# Tuning a minibinder against an AhpD family protein

The surface covered by the binder was largely helical, with aromatic side chains, small alanines and charged lysines bordered by loops. It belonged to an alkylhydroperoxidase AhpD family core domain-containing protein from Alphaproteobacteria. All structures and binding outcomes described here were predicted by computation, and none was measured in an assay.

Target sequence: MRTLLASAGLALLLALATEPSVSAQEAPEWMKQTLPDQALKPHWDEQLAVMNPKGALDGKTKHLIGLAVAAQIPCAYCVYGHTKLAKAAGATDAQIKEAIATAALVRFNSTMLQGSDGGRDADSVFTLK

Starting minibinder, 78 residues: SAAELVENRLRVLDEMRDDALRIIERHPEKVGMTPEELRAKFEEHRREILENGDDSSYLMMAQDQSVVLDIMKRANRQ

Backbone model:
């Protein structure tokens, strides 16, 4: 009975010691190198919360959205990372292309809409608040 | 299927490893990580994907992707 209780207690302590820890999801080195010290933990916590694949959007959808945004910024680091993680979540090459093409269409339409908008006409400039 | 998703994850992990190895080879003085150190990191996570082919192993791949970004960032510094 003492040996069984000691074994159960040791197994519980080992389970707690072997559980996934914050260090297993530690912030990447580039964040540690670039962020102010006091901002690192809150920023990393927000990234983990927003990018959680159990949220309202699954991981594939989140990374396809991130890819479209990254293509517009542009951010080559972000394009690489979102592409890889979308593919790991099952995104096809065709889906990757469509995410980028969607971003491109938004850029095209924005140019056409803004370029033909009121900035060329004094009245339309003055009605923009 | 679950088996196809695990195969996708392993393939992408191997691609990221190979991408990082190429960058280390081209910029060894800038990166500061040896090929042996990189292989060890990726082999541990490859083993975890094989043993735990669920959403938790997918989250670990974000750490692998971040390692590649760190290497890219170091290689791109002036």
């Amino acid at each position: 009975m003492r040996t069984l209780l000691a074994s159960a207690g040791l197994a519980l302590l080992l389970a707690l010691a072997t559980e996934p820890s914050v260090s297993a999801q530690e912030a990447p080195e580039w964040m540690k190198q670039t962020l102010p010290d006091q901002a690192l933990k809150p920023h990393w916590d927000e990234q983990l919360a927003v990018m959680n694949p159990k949220g309202a959007l699954d991981g594939k959808t989140k990374h396809l959205i991130g890819l479209a945004v990254a293509a517009q910024i542009p951010c080559a680091y972000c394009v690489y990372g979102h592409t890889k993680l979308a593919k790991a979540a099952g995104a096809t090459d065709a889906q990757i292309k469509e995410a980028i093409a969607t971003a491109a269409l938004v850029r095209f339409n924005s140019t056409m809409l803004q370029g033909s908008d009121g900035g060329r006409d004094a009245d339309s400039v003055f009605t923009l608040k | 299927s679950a088996a196809e998703l695990v195969e996708n994850r392993l393939r992408v992990l191997d691609e990221m490893r190979d991408d990082a190895l190429r960058i280390i080879e081209r910029h060894p003085e800038k990166v500061g990580m040896t090929p042996e150190e990189l292989r060890a990191k990726f082999e541990e996570h490859r083993r975890e994907i094989l043993e735990n082919g669920d959403d938790s192993s997918y989250l670990m791949m974000a750490q692998d992707q971040s390692v590649v970004l760190d290497i890219m960032k170091r290689a791109n510094r002036q």

Binder helix 1 lay against target Tyr80, Lys84, Lys87 and Ala88, while helix 3 stretched from target Pro53 to Trp30 and Tyr77. Each trial introduced mutations into the current lead, meaning the best design up to that point, and was judged against it.

## The contact face of helix 3

In trial 1, the binder carrying p.Leu59Arg matched the starting design in predicted binding. Binder Leu59 had only grazed target Gln25, whereas the longer arginine rested against target Leu48. The new contact brought no net benefit, and the mutation was not kept.

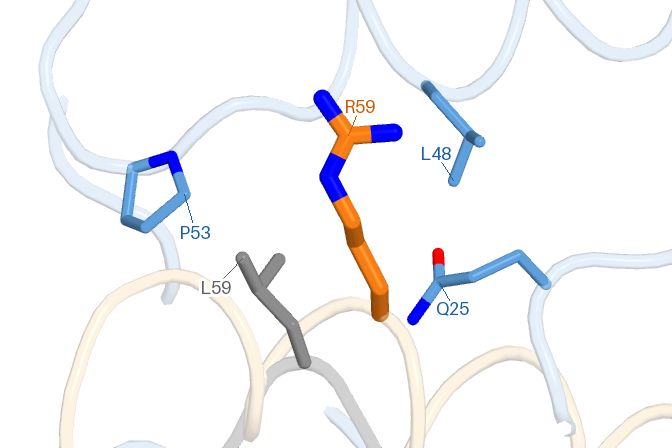
The p.Leu59Arg site with target Gln25, Leu48 and Pro53; close-ups show the old side chain in gray, the new one in orange and target residues in blue. The close-ups each come from a single predicted structure, whose polar contacts are dashed; the description keeps to bonds found in a majority of the models.

In trial 2, no effect on affinity was expected from p.Gln63Arg/p.Gln65Asn/p.Lys73Trp. Binder Arg63 found no lasting partner, and Asn65 preserved the glutamine's packing on target Gly81 and Leu85. Binder Lys73 had touched target Tyr77, and the broad tryptophan ring reached Trp30, Gln33 and Thr34 as well. Gains and costs may have cancelled, and the set was dropped.

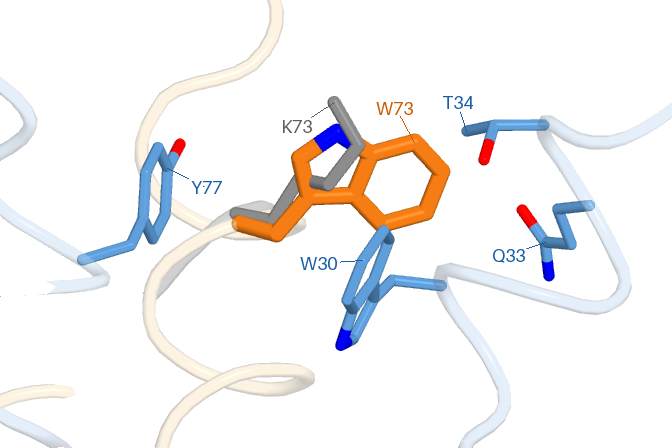
The p.Lys73Trp site with target Trp30, Gln33, Thr34 and Tyr77.

In trial 3, the p.Leu5Trp/p.Gln63Met/p.Lys73Trp variant's predicted grip on the target was looser than before. Binder Leu5 had skimmed target Ala88 to Gly90, and Gln63 had skimmed target Ala24 to Glu26. The variant could not be placed reliably on the target, so contacts could not explain the decline. It was discarded.

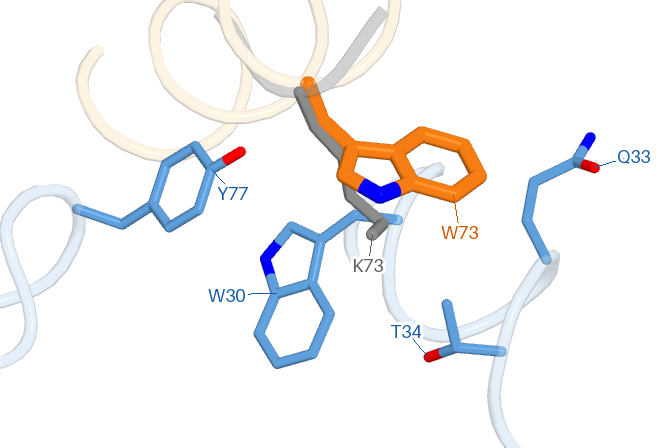
The p.Lys73Trp site, with the variant overlaid on the earlier design's pose, beside target Trp30, Gln33, Thr34 and Tyr77.

With p.Met61Ile, in trial 4, the binder was predicted to bind just as tightly. Binder Met61 had lightly brushed target Leu85 and Ala88. The branched isoleucine settled against Ala88, whose backbone also gained a hydrogen bond from binder Arg9, but these additions did not displace the current lead.

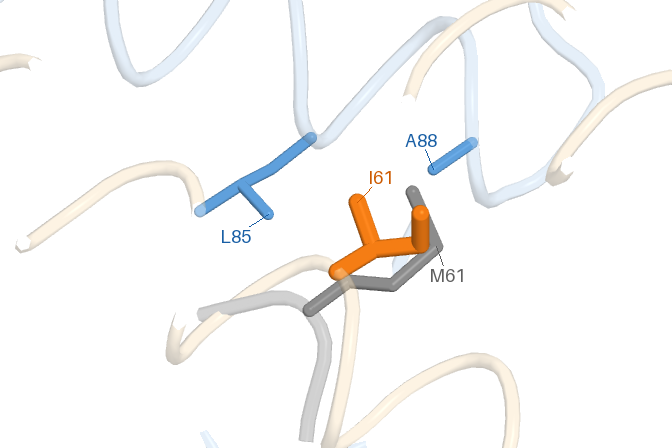
The p.Met61Ile site with target Leu85 and Ala88.

## Acidic side chains across the interface

In trial 5, variant p.Glu15Arg/p.Asp55Glu/p.Asp70Lys was modelled as a severely compromised binder and was rejected. Binder Glu15 and Asp55 had formed salt bridges with target Lys84 and Lys54, respectively, while Asp70 had hydrogen-bonded to the backbone of target Glu29 and Trp30. No dependable pose emerged, but the two charge reversals were plausible causes: arginine would repel a lysine, and lysine cannot accept hydrogen bonds as aspartate does.

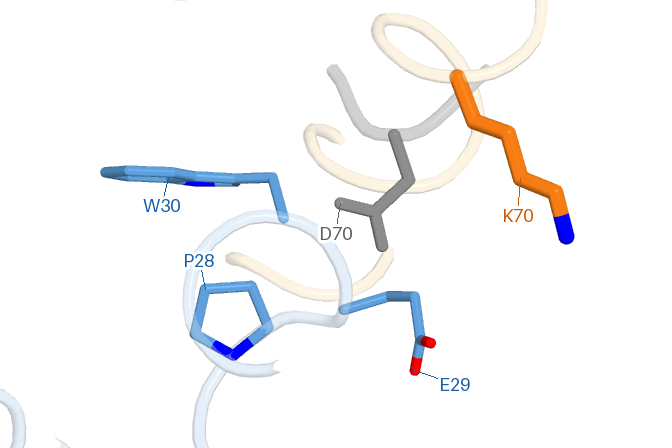
The p.Asp70Lys site with target Pro28, Glu29 and Trp30.

## The two ends of helix 3

In trial 6, the binder carrying p.Tyr58Ile/p.Val68His equalled the current lead in computed binding. Binder Tyr58 had lain against target Pro53, Ala88 and Ala89, whereas isoleucine met target Met51 in a shifted pose. Binder His68 retained the valine's contact with target Tyr80. Fresh packing by binder Asn8, Met16 and Met61 may have compensated for the lost ring. Neither mutation was retained.

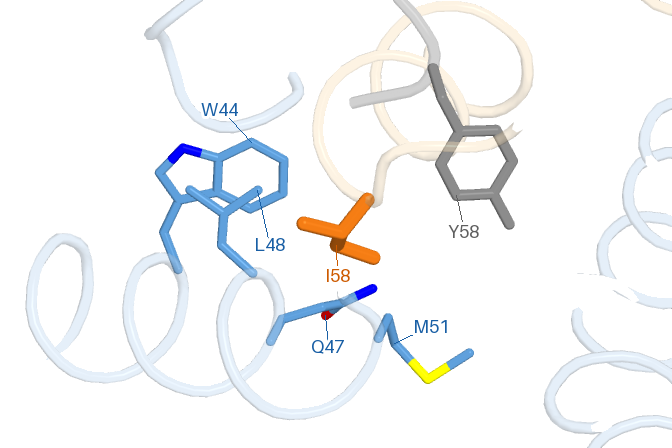
The p.Tyr58Ile site, with the old binder overlaid on the new pose, beside target Trp44, Gln47, Leu48 and Met51.

In trial 7, the expected effect of p.Tyr58Gln on affinity was neutral. The glutamine scarcely reached target Pro53, and binder Asp55 lost its salt bridge, but new contacts included a bridge from binder Glu15 to target Lys87. Together with trial 6, this suggested that the tyrosine was dispensable, although it stayed in the current lead.

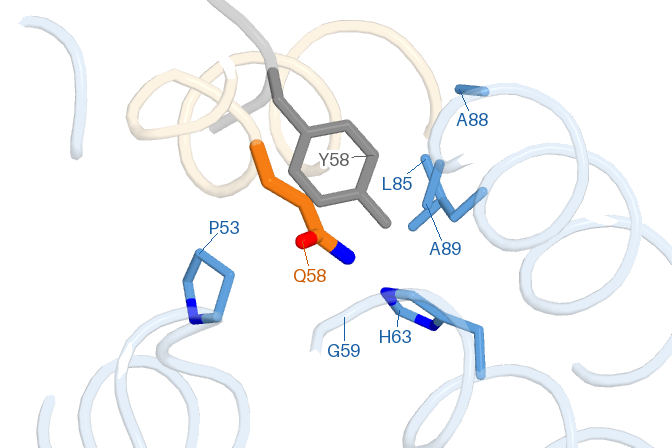
The p.Tyr58Gln site with target residues including Pro53, Leu85, Ala88 and Ala89.

In trial 8, the p.Ser57Glu/p.Gln63Arg/p.Leu69Met variant's modelled grip was tighter than before. Binder Glu57 leaned on target Pro53, where serine had lacked a stable contact, while Arg63 had no regular partner. Binder Met69 kept the leucine's contact with target Tyr77 and added Trp30, consistent with the way a flexible, sulfur-bearing chain fits against aromatic rings. The pose also shifted, bringing binder Met61 against target Leu48, Met51 and Leu85. No single mutation could be credited, and all three were carried forward.

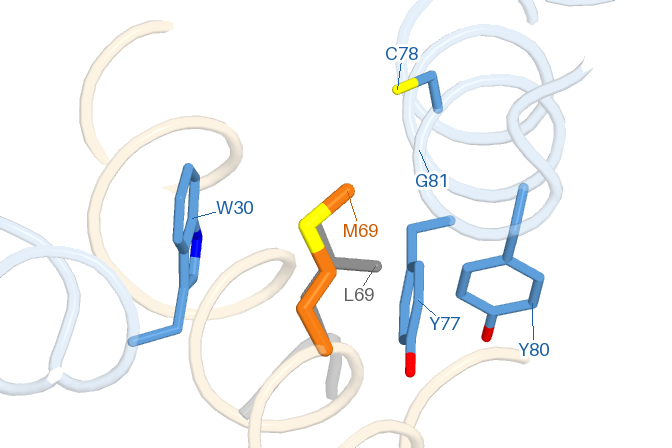
The p.Leu69Met site with target residues including Trp30, Tyr77 and Tyr80.

With p.Lys73Trp alone, in trial 9, the binder was predicted to bind far more tightly, and it became the current lead. Binder Lys73 had by then been touching target Trp30 and Tyr77; tryptophan instead covered Trp30, Gln33 and Thr34. Its large, rigid ring probably buried enough surface to outweigh the loss of a hydrogen bond from binder Asn76 to target Tyr77. The same mutation had brought no overall gain in trials 2 and 3, suggesting that its companions there masked the benefit or that it needed the changes from trial 8.

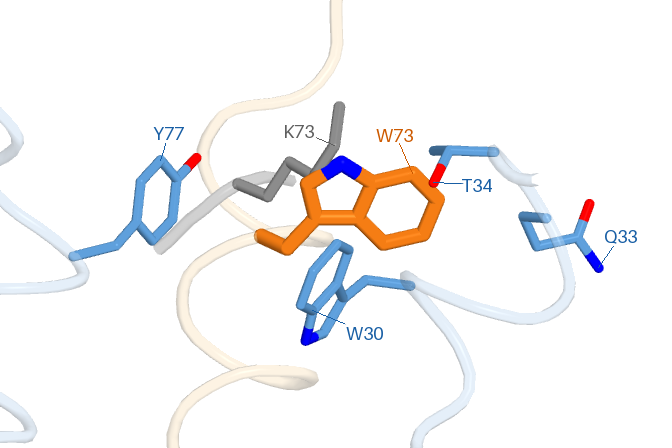
The p.Lys73Trp site among target Trp30, Gln33, Thr34 and Tyr77.

## Helix 1 and the polar contacts

In trial 10, variant p.Asp19Pro/p.Asp55Glu behaved computationally as a much poorer binder and was dropped. Binder Asp19 had packed against and hydrogen-bonded to target Tyr80 while forming a salt bridge with Lys84. Proline left only a faint contact with Tyr80 and may also have strained helix 1. Binder Glu55 preserved the aspartate's contacts with target Val22 and Lys54, making the proline the likelier cause.

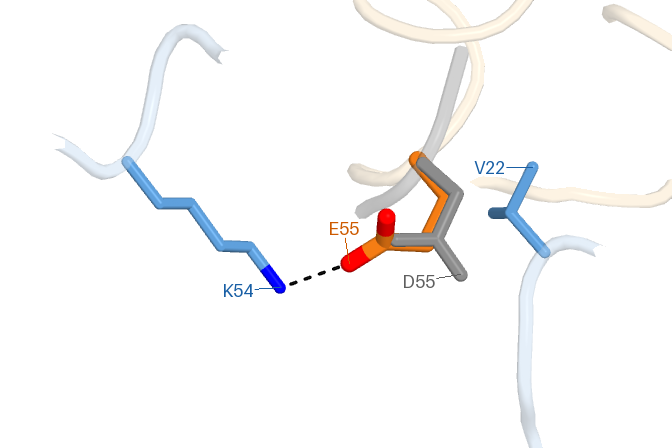
The p.Asp55Glu site with target Val22 and Lys54.

In trial 11, the binder carrying p.Asp19Asn underperformed the current lead in predicted binding. Asparagine, similar in shape but uncharged, kept both the packing and the hydrogen bond with target Tyr80 and lost only the salt bridge to Lys84. This comparison implied that the negative charge itself mattered, and the aspartate stayed.

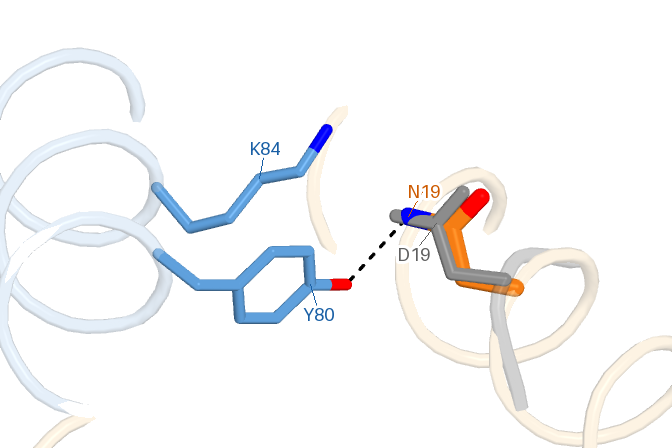
The p.Asp19Asn site with target Tyr80 and Lys84.

In trial 12, the predicted effect of p.Arg9Val/p.Glu15Gln/p.Glu57Met on affinity was strongly detrimental. Binder Arg9 had rested on target Ala88 and hydrogen-bonded to its backbone, Glu15 had paired with target Lys84, and Glu57 had touched target Pro53 and Ala89. Valine offers no side-chain hydrogen bond and glutamine no charge, but without a trustworthy pose the cause remained uncertain. The set was rejected.

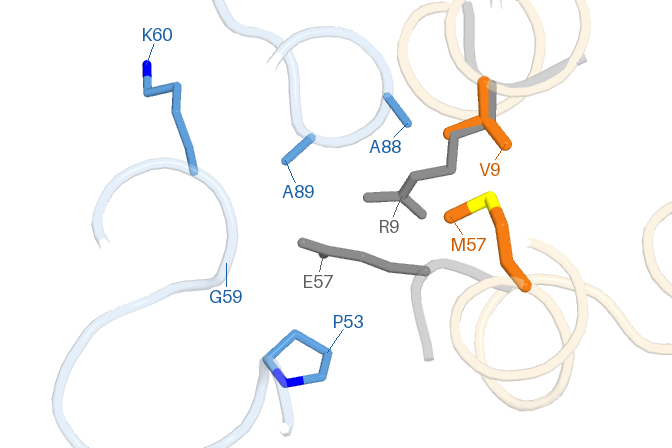
The p.Arg9Val/p.Glu57Met sites, with the variant overlaid on the earlier design's pose, near target residues including Pro53, Ala88 and Ala89.

In trial 13, the p.Glu15Ser/p.Met16Val/p.Ala62Gly variant's computed grip was far looser than before. Binder Ser15 replaced the salt bridge to target Lys84 with a hydrogen bond, while Val16 still touched that lysine. Binder Gly62 gave up the alanine's packing on target Gln25, and elsewhere binder Arg9 lost its hydrogen bond and Met61 parted from target Leu85. Both the missing charge and glycine's tendency to destabilize helices could have contributed. None of the three was kept.

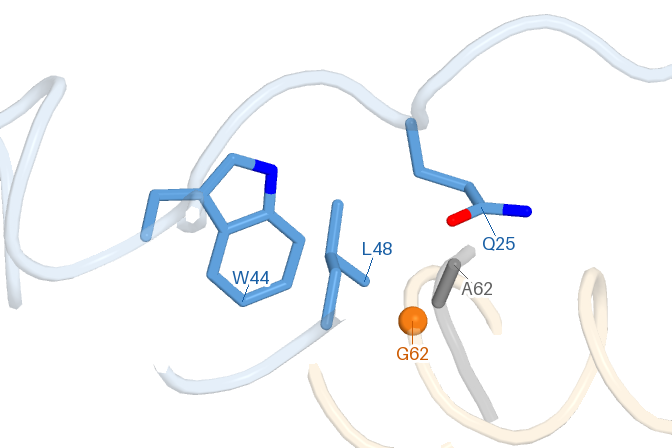
The p.Ala62Gly site with target Gln25, Trp44 and Leu48.

With p.Asp19Leu/p.Asp70Asn/p.Arg74Asp, in trial 14, the binder was expected to bind much less tightly and was set aside. Binder Leu19 still lay against target Tyr80 but made neither the hydrogen bond nor the salt bridge. Binder Asn70 retained the aspartate's contacts, and position 74 remained peripheral. The contacts therefore pointed to position 19, although the other charge changes could not be excluded.

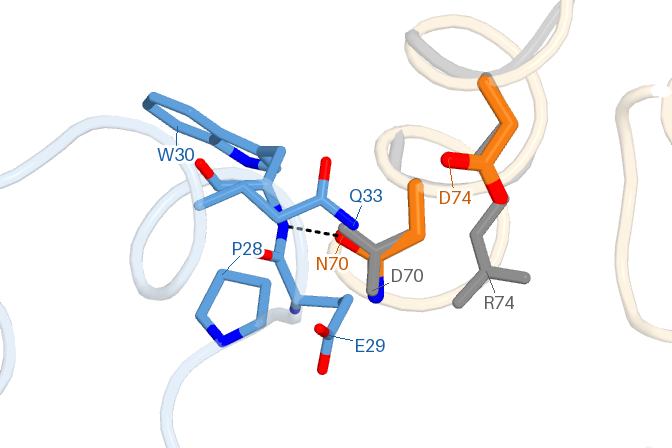
The p.Asp70Asn/p.Arg74Asp sites with target Pro28, Glu29, Trp30 and Gln33.

## Around target Tyr80 and Gly81

In trial 15, variant p.Gln65Asn/p.Ser66Pro was modelled as an improved binder, and both mutations entered the current lead. The shorter binder Asn65 kept target Leu85 but released Gly81, while Pro66 sat against target Pro28 as serine had. These contacts did not explain the gain. Proline's nonpolar ring may have suited its neighbor better, but it was never tested alone.

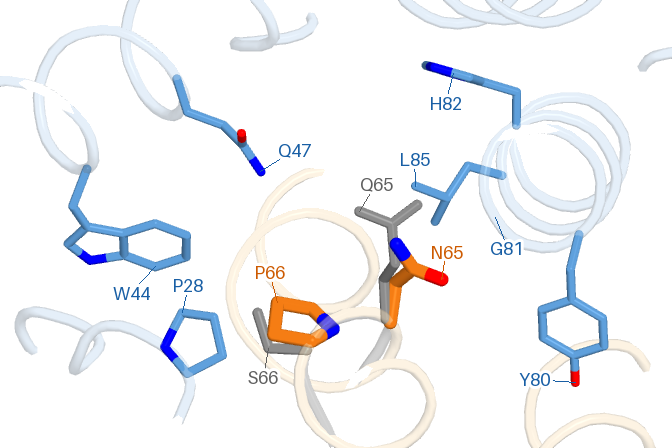
The p.Gln65Asn/p.Ser66Pro sites with target residues including Pro28, Trp44, Gly81 and Leu85.

In trial 16, the binder carrying p.Met69Arg fell short of the current lead in predicted binding. Binder Met69 had been lying against target Tyr77 and Tyr80. Arginine exchanged Tyr80 for target Trp30 and added a hydrogen bond to the Tyr77 backbone. Partly burying a charge among aromatic rings probably cost more than that bond returned, and methionine was retained.

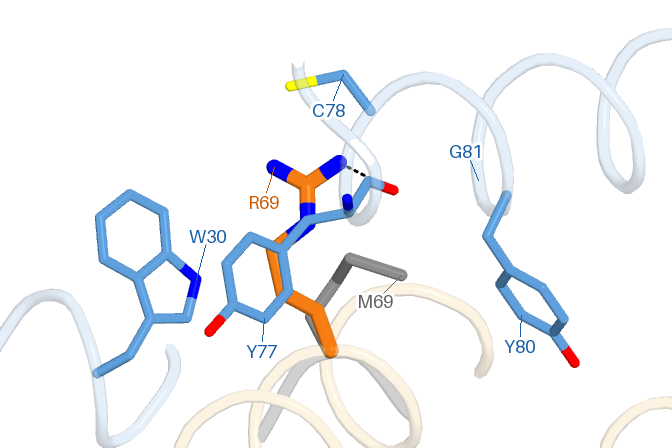
The p.Met69Arg site with target residues including Trp30, Tyr77 and Tyr80.

In trial 17, the computed effect of p.Asp19Ile on affinity was highly detrimental, and the mutation was rejected. Isoleucine maintained packing on target Tyr80 but lost both the hydrogen bond to it and the salt bridge to Lys84. The penalty was larger than with asparagine, suggesting that both polar interactions contributed, in agreement with the proline and leucine variants.

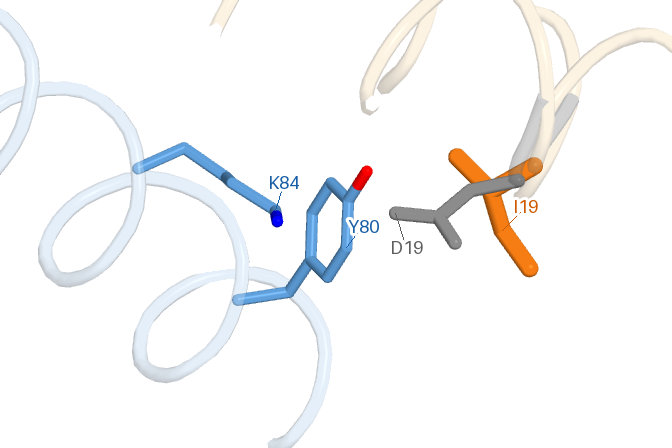
The p.Asp19Ile site with target Tyr80 and Lys84.

## The interface as a whole

The best design came from trial 15 and carried p.Ser57Glu/p.Gln63Arg/p.Gln65Asn/p.Ser66Pro/p.Leu69Met/p.Lys73Trp. It was predicted to bind far better than the starting design, and its interface was modelled with confidence.

Final sequence: SAAELVENRLRVLDEMRDDALRIIERHPEKVGMTPEELRAKFEEHRREILENGDDSEYLMMARDNPVVMDIMWRANRQ

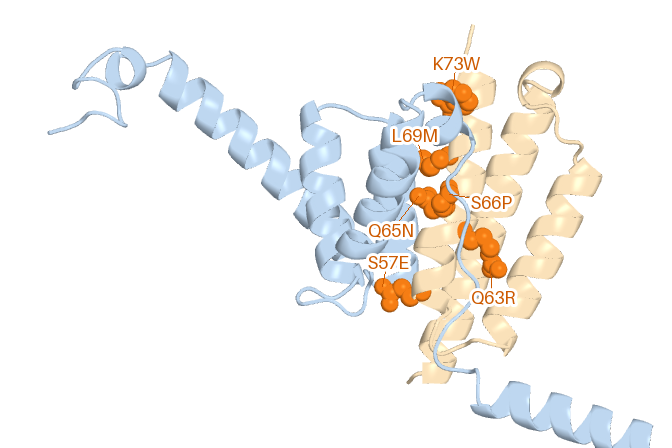
The final complex, with the target in pale blue, the binder in pale orange and side chains that differ from the start as orange spheres.

On binder helix 1, the predictions favored acidic side chains facing target Lys84. The clearest case was Asp19, which also hydrogen-bonded to target Tyr80. Support for keeping binder Glu15, and for Arg9 and Asp70 as partners of the target backbone, was less direct because they changed only in combinations.

On helix 3, the predictions favored tryptophan at position 73 against target Trp30, Gln33 and Thr34, in a binder with an uncharged, flexible methionine at 69. Binder Glu57, Arg63, Asn65 and Pro66 belonged to favorable sets without being tested singly, while positions 58, 59 and 61 tolerated the replacements tried. The changes to avoid, according to the predictions, were replacing Asp19 with a neutral or hydrophobic residue, placing arginine at 69, and removing or reversing several interface charges at once.